A binder that lies against β-strands must cover interspersed nonpolar and polar groups, compensating for any hydrogen bonds to water that it breaks. This was the problem posed by a nuclear transport factor 2 family protein from an unclassified Brenneria. Binding was never measured, and all structures and outcomes here are computational predictions.

The target sequence was: MGYSAKRHVLAALRQIITSPVHNPALMTELFDADYEQWVNGNYLCYEDFLHHMALLKQVTRSMTLTIVAVASQGDEVLTHHLVDVEKQDGARSTIQVLAHFTLRNQRIYRCSELTHLVSGDHQDADLGSRVSV

The starting binder, a helical miniprotein of 85 residues, was: SLYRYLKSLYDQAKLMEQFDLLREAFERFRDSAERNGNTEAAEIAQRMLKASPEQYEAAKNRYFKVDANGNKIEVSKEEYLEYLA

In silico complex, binder last:
């Protein structure tokens, strides 16, 4: 049962995206304490990211993840994935994500990503980085 | 208003810069994977890079506003023009 950066990132994405409940304790296990994220040019520190995930769970009824492609080399992982979102009001959106992750000490340390709304309301294009309601 | 227009241009420029930075990261990843004999990873990265010019051109037509809570959100061109008014 050896460590794999690829498996770690996929597990984190699945648990964070598909869980119906925001779980900051689990996120602290999966992410480096100094985690940094850039989404479409927007910087989020770890505190911002935790707040973002809490908000995301409040405004969504469910989310599902589709992994289109994933690759790893050393402590780096690339993903191409889709997130299908159903909001509390029943509206649905699909967001495409291209991401580059780096890991440190078997935790996700940095993520740089671009998101693109494939279908749904244009206001949903920022769901991947929204930090307030 | 002029402020909203300038802020929107700044936000669009940040998106385009992020696109370039991510593209460069994918290129470095591909090259590193090739150097290490990880052909599958290099091929996957190359496929992602081949798709990116279309996303780059699409990014030139993405519009942003700042909502009542201070969040940068993406909007349609029509909504953006209303936001500028």
């Amino acid at each position: 049962m050896g460590y794999s950066a690829k498996r770690h990132v996929l597990a984190a994405l699945r648990q964070i995206i598909t869980s119906p409940v925001h779980n900051p304790a689990l996120m602290t296990e999966l992410f480096d304490a100094d985690y940094e994220q850039w989404v479409n040019g927007n910087y989020l520190c770890y505190e911002d990211f935790l707040h973002h995930m809490a908000l995301l769970k409040q405004v969504t009824r469910s989310m599902t993840l589709t992994i289109v492609a994933v690759a790893s080399q050393g402590d780096e992982v690339l993903t191409h994935h889709l997130v299908d979102v159903e909001k509390q009001d029943g509206a649905r959106s699909t967001i495409q994500v291209l991401a580059h992750f780096t890991l440190r000490n078997q935790r996700i340390y940095r993520c740089s990503e671009l998101t693109h709304l494939v279908s749904g309301d244009h206001q949903d294009a920022d769901l991947g980085s929204r930090v307030s309601v | 208003s002029l402020y909203r227009y300038l802020k929107s241009l700044y936000d669009q420029a940040k998106l385009m810069e992020q696109f370039d930075l991510l593209r460069e990261a994918f290129e470095r990843f591909r090259d590193s994977a090739e150097r290490n004999g990880n052909t599958e990873a290099a091929e996957i990265a190359q496929r992602m890079l081949k798709a990116s010019p279309e996303q780059y051109e699409a990014a030139k037509n993405r519009y942003f506003k700042v909502d009542a809570n201070g969040n940068k959100i993406e909007v349609s061109k029509e909504e953006y023009l209303e936001y500028l008014a």

Each mutant was built from and compared with the reference, the best design up to that point.

Mutating the binder's Lys14 to Ser and Phe29 to Pro was predicted to diminish binding greatly. Both lay in the first helix, where Lys14 had hydrogen-bonded to the backbone of target Gly41 and Phe29 had covered target Ala71, Ser72, Gln73, Glu76 and Leu78. No reliable complex emerged, perhaps because serine has little reach and proline both removes the aromatic surface and disrupts helices.

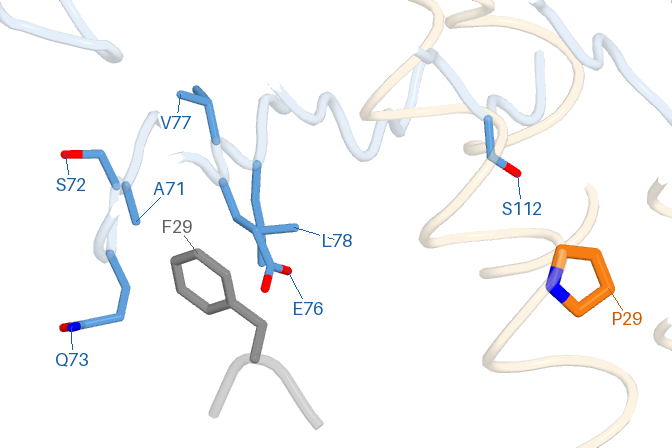
Phe29 to Pro near target Ala71, Gln73 and Leu78, overlaid on the earlier pose, with the old side chain gray, the new one orange and target residues blue. Throughout, dashed lines are the polar contacts of just the one model drawn; the text follows the consensus of the predictions, so the two can differ.

With Phe29 to His and Glu74 to Arg, predicted binding was much weaker. The model could not place this binder with confidence. Histidine's smaller, more polar ring may have suited target Ala71 and Leu78 poorly, although the charge reversal at loop position 74, previously against target Ala125, could also have contributed.

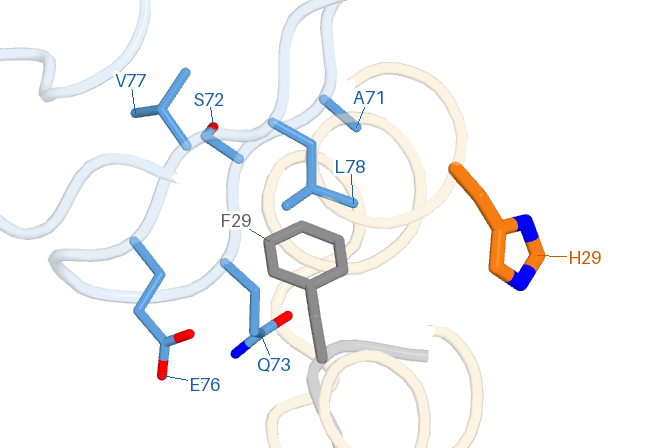
Phe29 to His near target Ala71, Gln73 and Leu78, overlaid on the earlier pose.

Phe19 to Asp with Leu22 to Gly was predicted to be severely damaging. In the first helix, Phe19 had touched target Leu114, and Leu22 had rested on Leu98, Ser112, Glu113 and Leu114. Putting a charge beside this nonpolar patch while deleting a side chain over it plausibly explained the lack of a dependable pose.

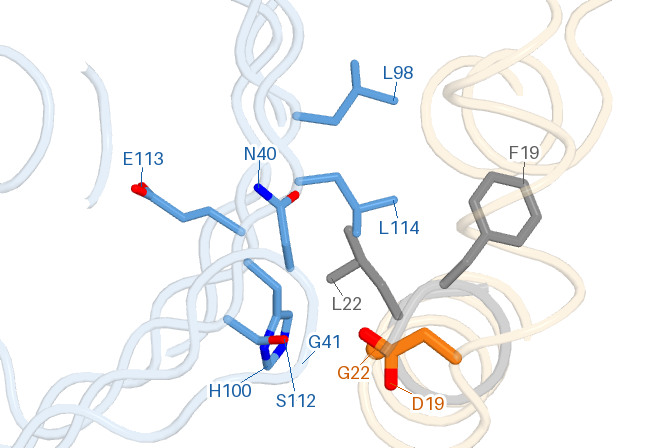
Phe19 to Asp and Leu22 to Gly near target Leu98, Ser112 and Leu114.

Predicted binding was far weaker for Phe26 to Leu with Phe29 to Asn. Phe26 had lain against target Leu78, Leu98 and Ala99, one helical turn from Phe29. Removing both rings probably left too little nonpolar surface over Leu78, and the binder's position became uncertain.

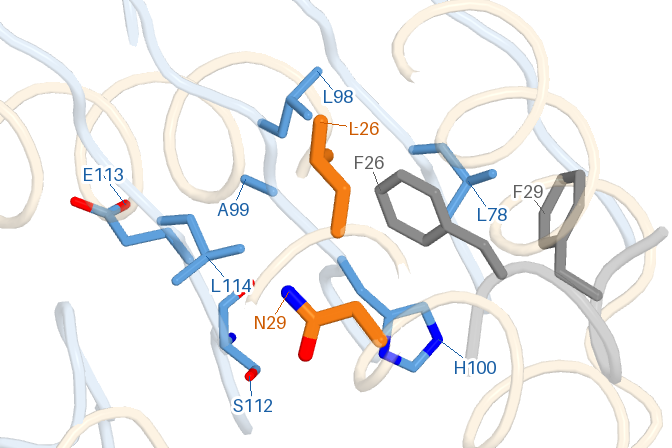
Phe26 to Leu and Phe29 to Asn near target Leu78 and Leu98, overlaid on the earlier pose.

Leu15 to Glu with Phe26 to Leu was predicted to diminish binding sharply. The binder shifted: Glu15 only grazed target Gly41, whereas Leu15 had packed against Asn40, and Leu26 reached Leu78 alone. Hydrophobicity at position 26 may have been insufficient without the ring's breadth, though the new charge was also suspect.

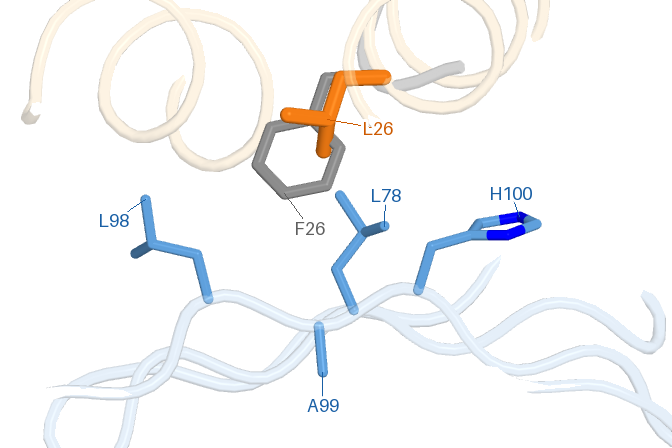
Phe26 to Leu near target Leu78, Leu98 and Ala99.

The loop mutations Asn38 to Gln and Asn69 to Arg gave weaker predicted binding. Arg69 preserved the contacts with target Val133, but Gln38 lost the hydrogen bonds to Gln73 and the Ser72 backbone. Although binder Ser32 and Ala33 now bonded to Gln73, the extra methylene probably displaced a well-positioned amide.

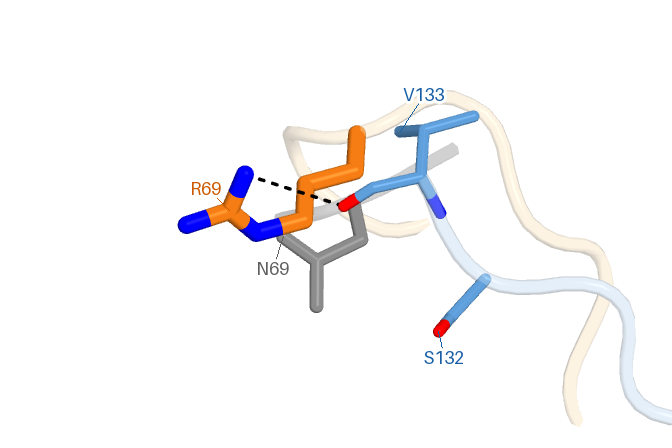
Asn69 to Arg beside target Ser132 and Val133.

Phe19 to Leu with Ala45 to Glu was predicted to be highly damaging. No convincing pose remained. Ala45, in the second helix, had sat at the edge of target Leu78, where a carboxylate could be costly to bury. The smaller side chain facing target Leu114 may have added to the loss.

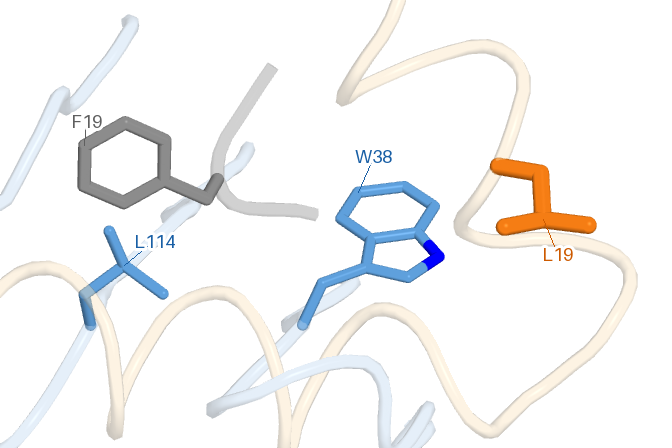
Phe19 to Leu near target Trp38 and Leu114, overlaid on the earlier pose.

For Phe29 to Gln with Met48 to Tyr, predicted binding was much weaker. Met48, in the second helix, had fitted against target Ala69, Leu78, Thr79 and His80. A rigid tyrosine might crowd that space, while glutamine removed the ring at position 29. The complex could not be modelled reliably.

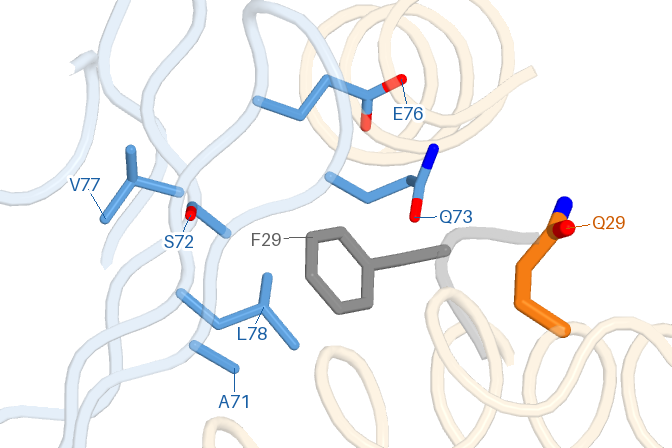
Phe29 to Gln near target Ala71, Gln73 and Leu78, overlaid on the earlier pose.

The loop mutations Lys72 to Asp and Glu74 to Leu were predicted to boost binding. Leu74 spread across target Gln123, Ala125 and Asp126, whereas glutamate had met only Ala125. Asp72 made no lasting contact, but binder Lys14 took over the hydrogen bond to target Asn42. Replacing a carboxylate near Asp126 with a nonpolar group may have helped, although the mutations were not separated. This mutant became the reference.

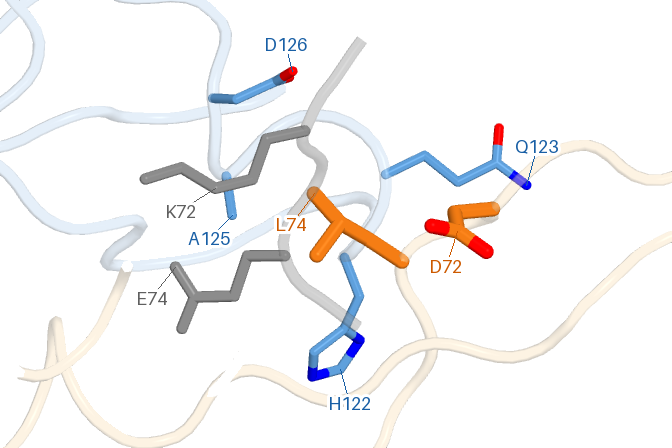
Lys72 to Asp and Glu74 to Leu near target Gln123, Ala125 and Asp126, with the old binder overlaid on the new pose.

Ile44 to Ala with Met48 to Ile, both in the second helix, was predicted to diminish binding. Ala44 still touched target Ala71, but with less surface to offer. Ile48 reached target Ala69 and lost Leu98, which methionine contacted in the new reference, suggesting that the shorter, branched chain fitted differently.

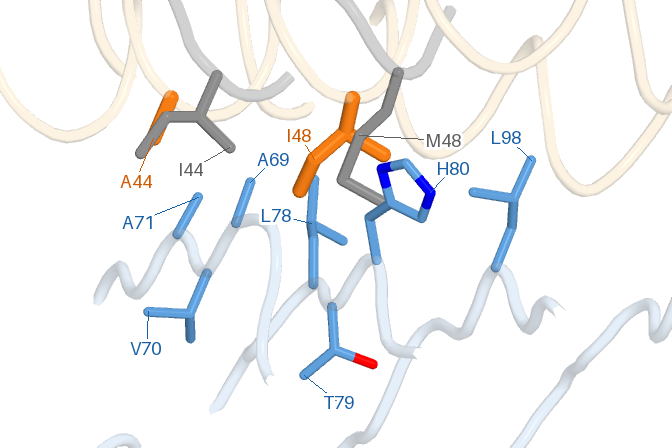
Ile44 to Ala and Met48 to Ile near target Ala71, Leu78 and Leu98.

Predicted binding was weaker with Asp11 to Gln and Met48 to Ile. Gln11, in the first helix, merely brushed target Asn42, where aspartate had made no steady contact. Ile48 kept target His80 and Leu98 but lost Leu78 and Thr79, apparently unable to span the same surface as methionine.

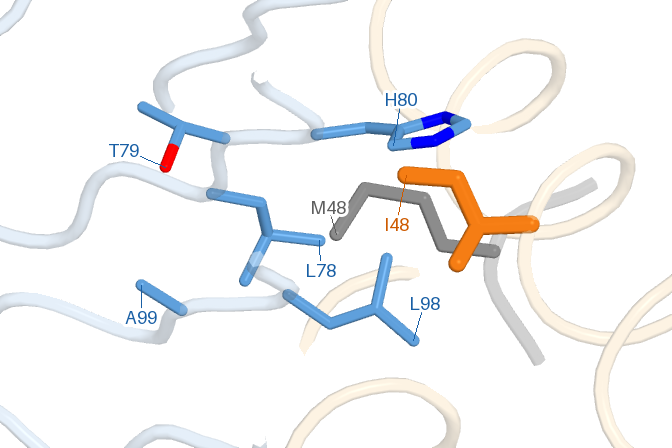
Met48 to Ile near target Leu78, His80 and Leu98.

Ala58 to Ile with Lys65 to Pro was predicted to be damaging. The pose moved, and target His116 left position 58 in the second helix to meet the loop's Pro65. Binder Gln55 also lost its hydrogen bond to the backbone of target Gln96. Isoleucine may have been too bulky to preserve the original fit.

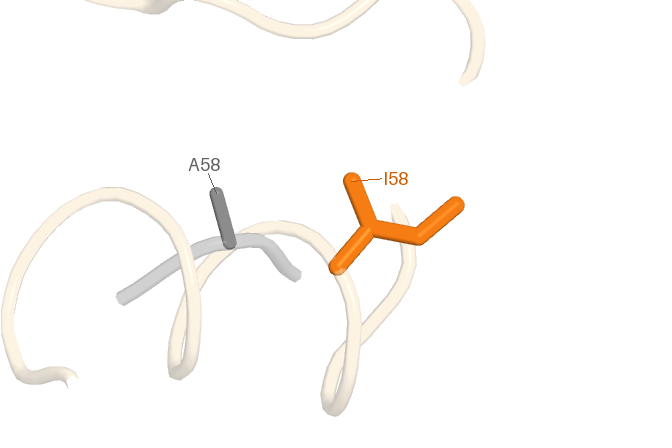
Ala58 to Ile, with the old binder overlaid on the new pose and no target residue close enough to draw.

Asp11 to Gln with Pro53 to Ala was predicted to be tolerated, with binding about unchanged. Gln11 again skimmed target Asn42, and position 53 in the second helix had no steady contact before or after. The reference was retained, and the result pointed to Ile48 as the likelier liability in the earlier Gln11 mutant.

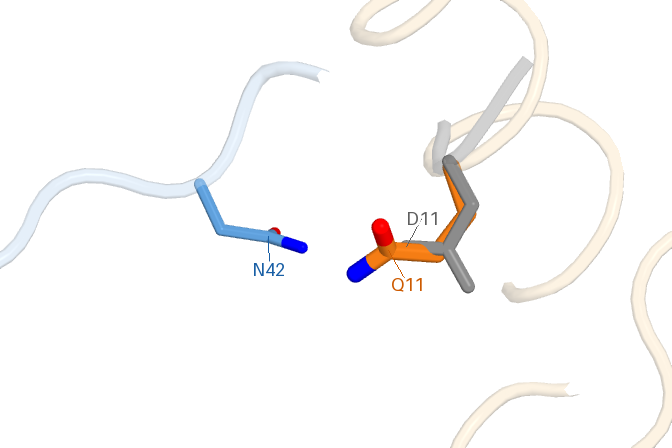
Asp11 to Gln beside target Asn42.

Ile73 to Val with Ser76 to Leu gave weaker predicted binding. These loop positions had touched target Gln123 and His122, respectively, and both contacts disappeared. Valine may have been too short, and leucine's added bulk brought no replacement contact.

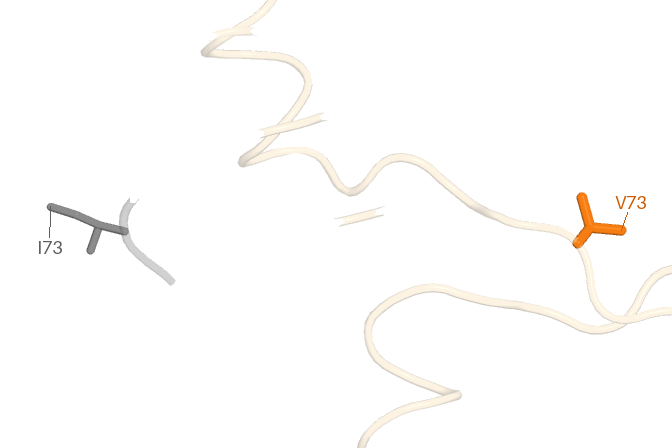
Ile73 to Val, with the old binder overlaid on the new pose and no target residue near enough to show.

Combining Met48 to Ile with Ala58 to Ile was predicted to diminish binding. Ile58 kept its contact with target His116, but Ile48 touched only Ala69 and His80, abandoning Leu78, Thr79 and Leu98. This again suggested that methionine's length and flexibility mattered.

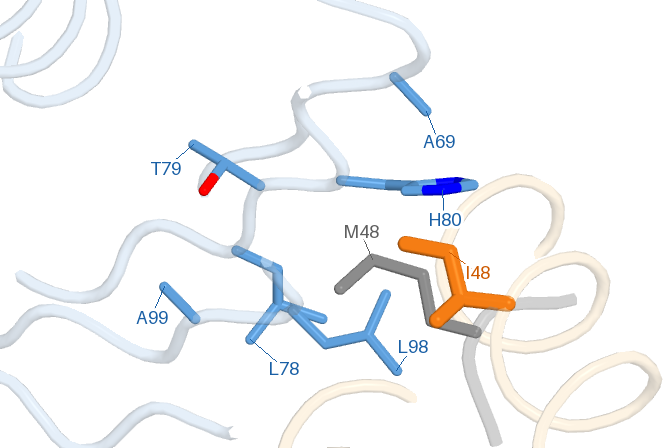
Met48 to Ile near target Ala69, Leu78, His80 and Leu98.

With Ala33 to Ile and Asn36 to Phe, predicted binding was far weaker. At the end of the first helix, Ala33 had grazed target Gln73 and Asn36 had packed against it. Large hydrophobic groups probably suited this polar edge poorly, though no trustworthy pose was available to show how.

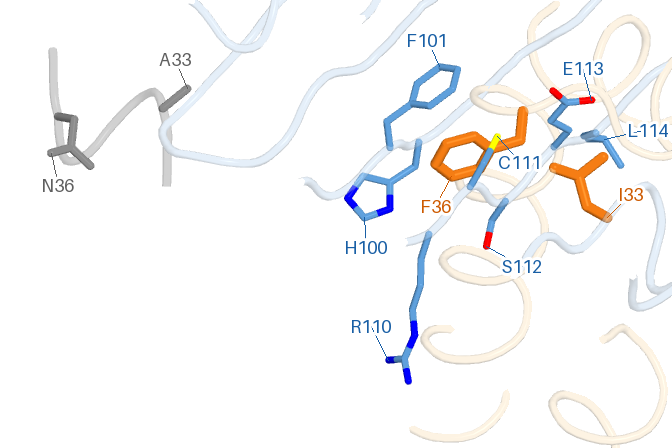
Ala33 to Ile and Asn36 to Phe overlaid on the earlier pose, with target His100, Phe101 and Arg110 through Leu114 drawn.

Gln18 to Val with Leu74 to Ile was predicted to be damaging. In the first helix, Val18 still touched target Asn40 and Gly41 but lost Trp38, Glu113 and the hydrogen bond to the Gly41 backbone, which its side chain cannot form. Ile74 lost all of leucine's contacts, so both length and branching may have mattered.

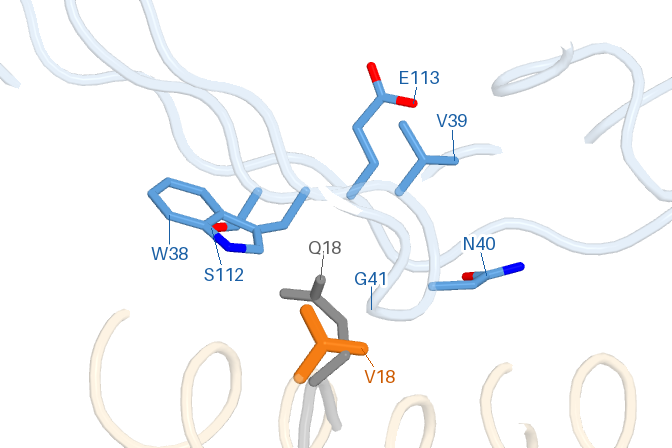
Gln18 to Val near target Trp38, Asn40 and Gly41.

Ser52 to Ala with Lys65 to Pro was predicted to be advantageous. Position 52, in the second helix, only lightly touched target Leu98 and Leu114 before and after, and position 65 made no steady contact, so contacts did not explain the gain. Alanine may have favored the helix and proline stiffened the loop. This mutant became the reference.

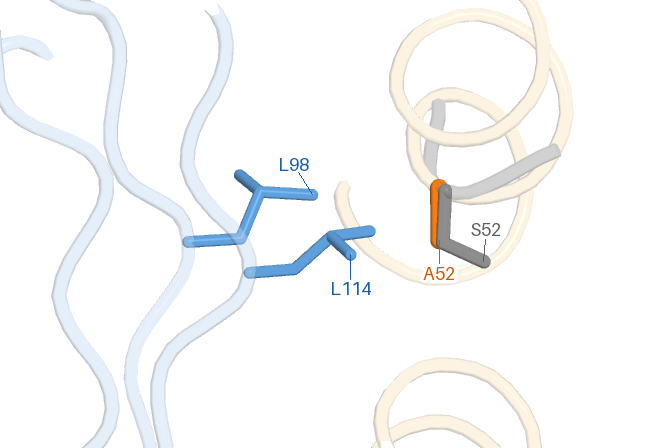
Ser52 to Ala near target Leu98 and Leu114.

The best design overall thus carried Ser52 to Ala, Lys65 to Pro, Lys72 to Asp and Glu74 to Leu, and was predicted to bind more strongly than the starting binder, through a confidently modelled interface.

Its sequence was: SLYRYLKSLYDQAKLMEQFDLLREAFERFRDSAERNGNTEAAEIAQRMLKAAPEQYEAAKNRYFPVDANGNDILVSKEEYLEYLA

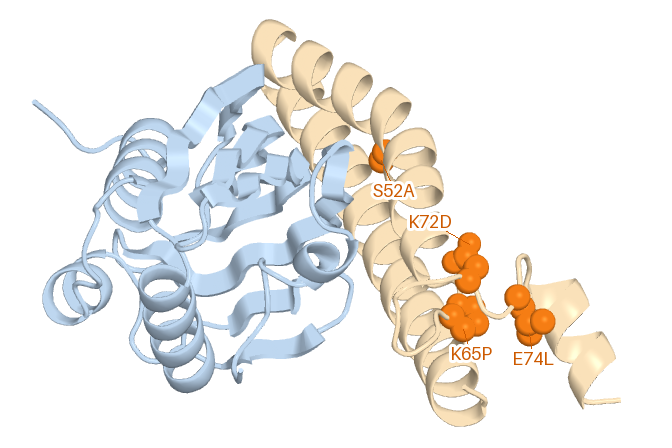
The final complex, with the target pale blue, the binder pale orange and side chains that differ from the start as orange spheres.

The predictions favored a nonpolar core over target Leu78, Leu98 and Leu114, with binder Leu22, aromatic rings at positions 26 and 29, and flexible Met48, flanked by Leu15 and Ile44. Around it they favored amides of suitable reach: Gln18 at target Asn40 and Gly41, Asn38 at Ser72 and Gln73, and Gln55 at Gln96. Small residues appeared to suit positions 52 and 58, and leucine position 74.

Because mutations came in pairs, individual preferences remained inferences. The predictions nevertheless argued against charges beside the core, loss of its aromatic rings, β-branching at positions 48 and 58, and bulky hydrophobic groups facing target Gln73.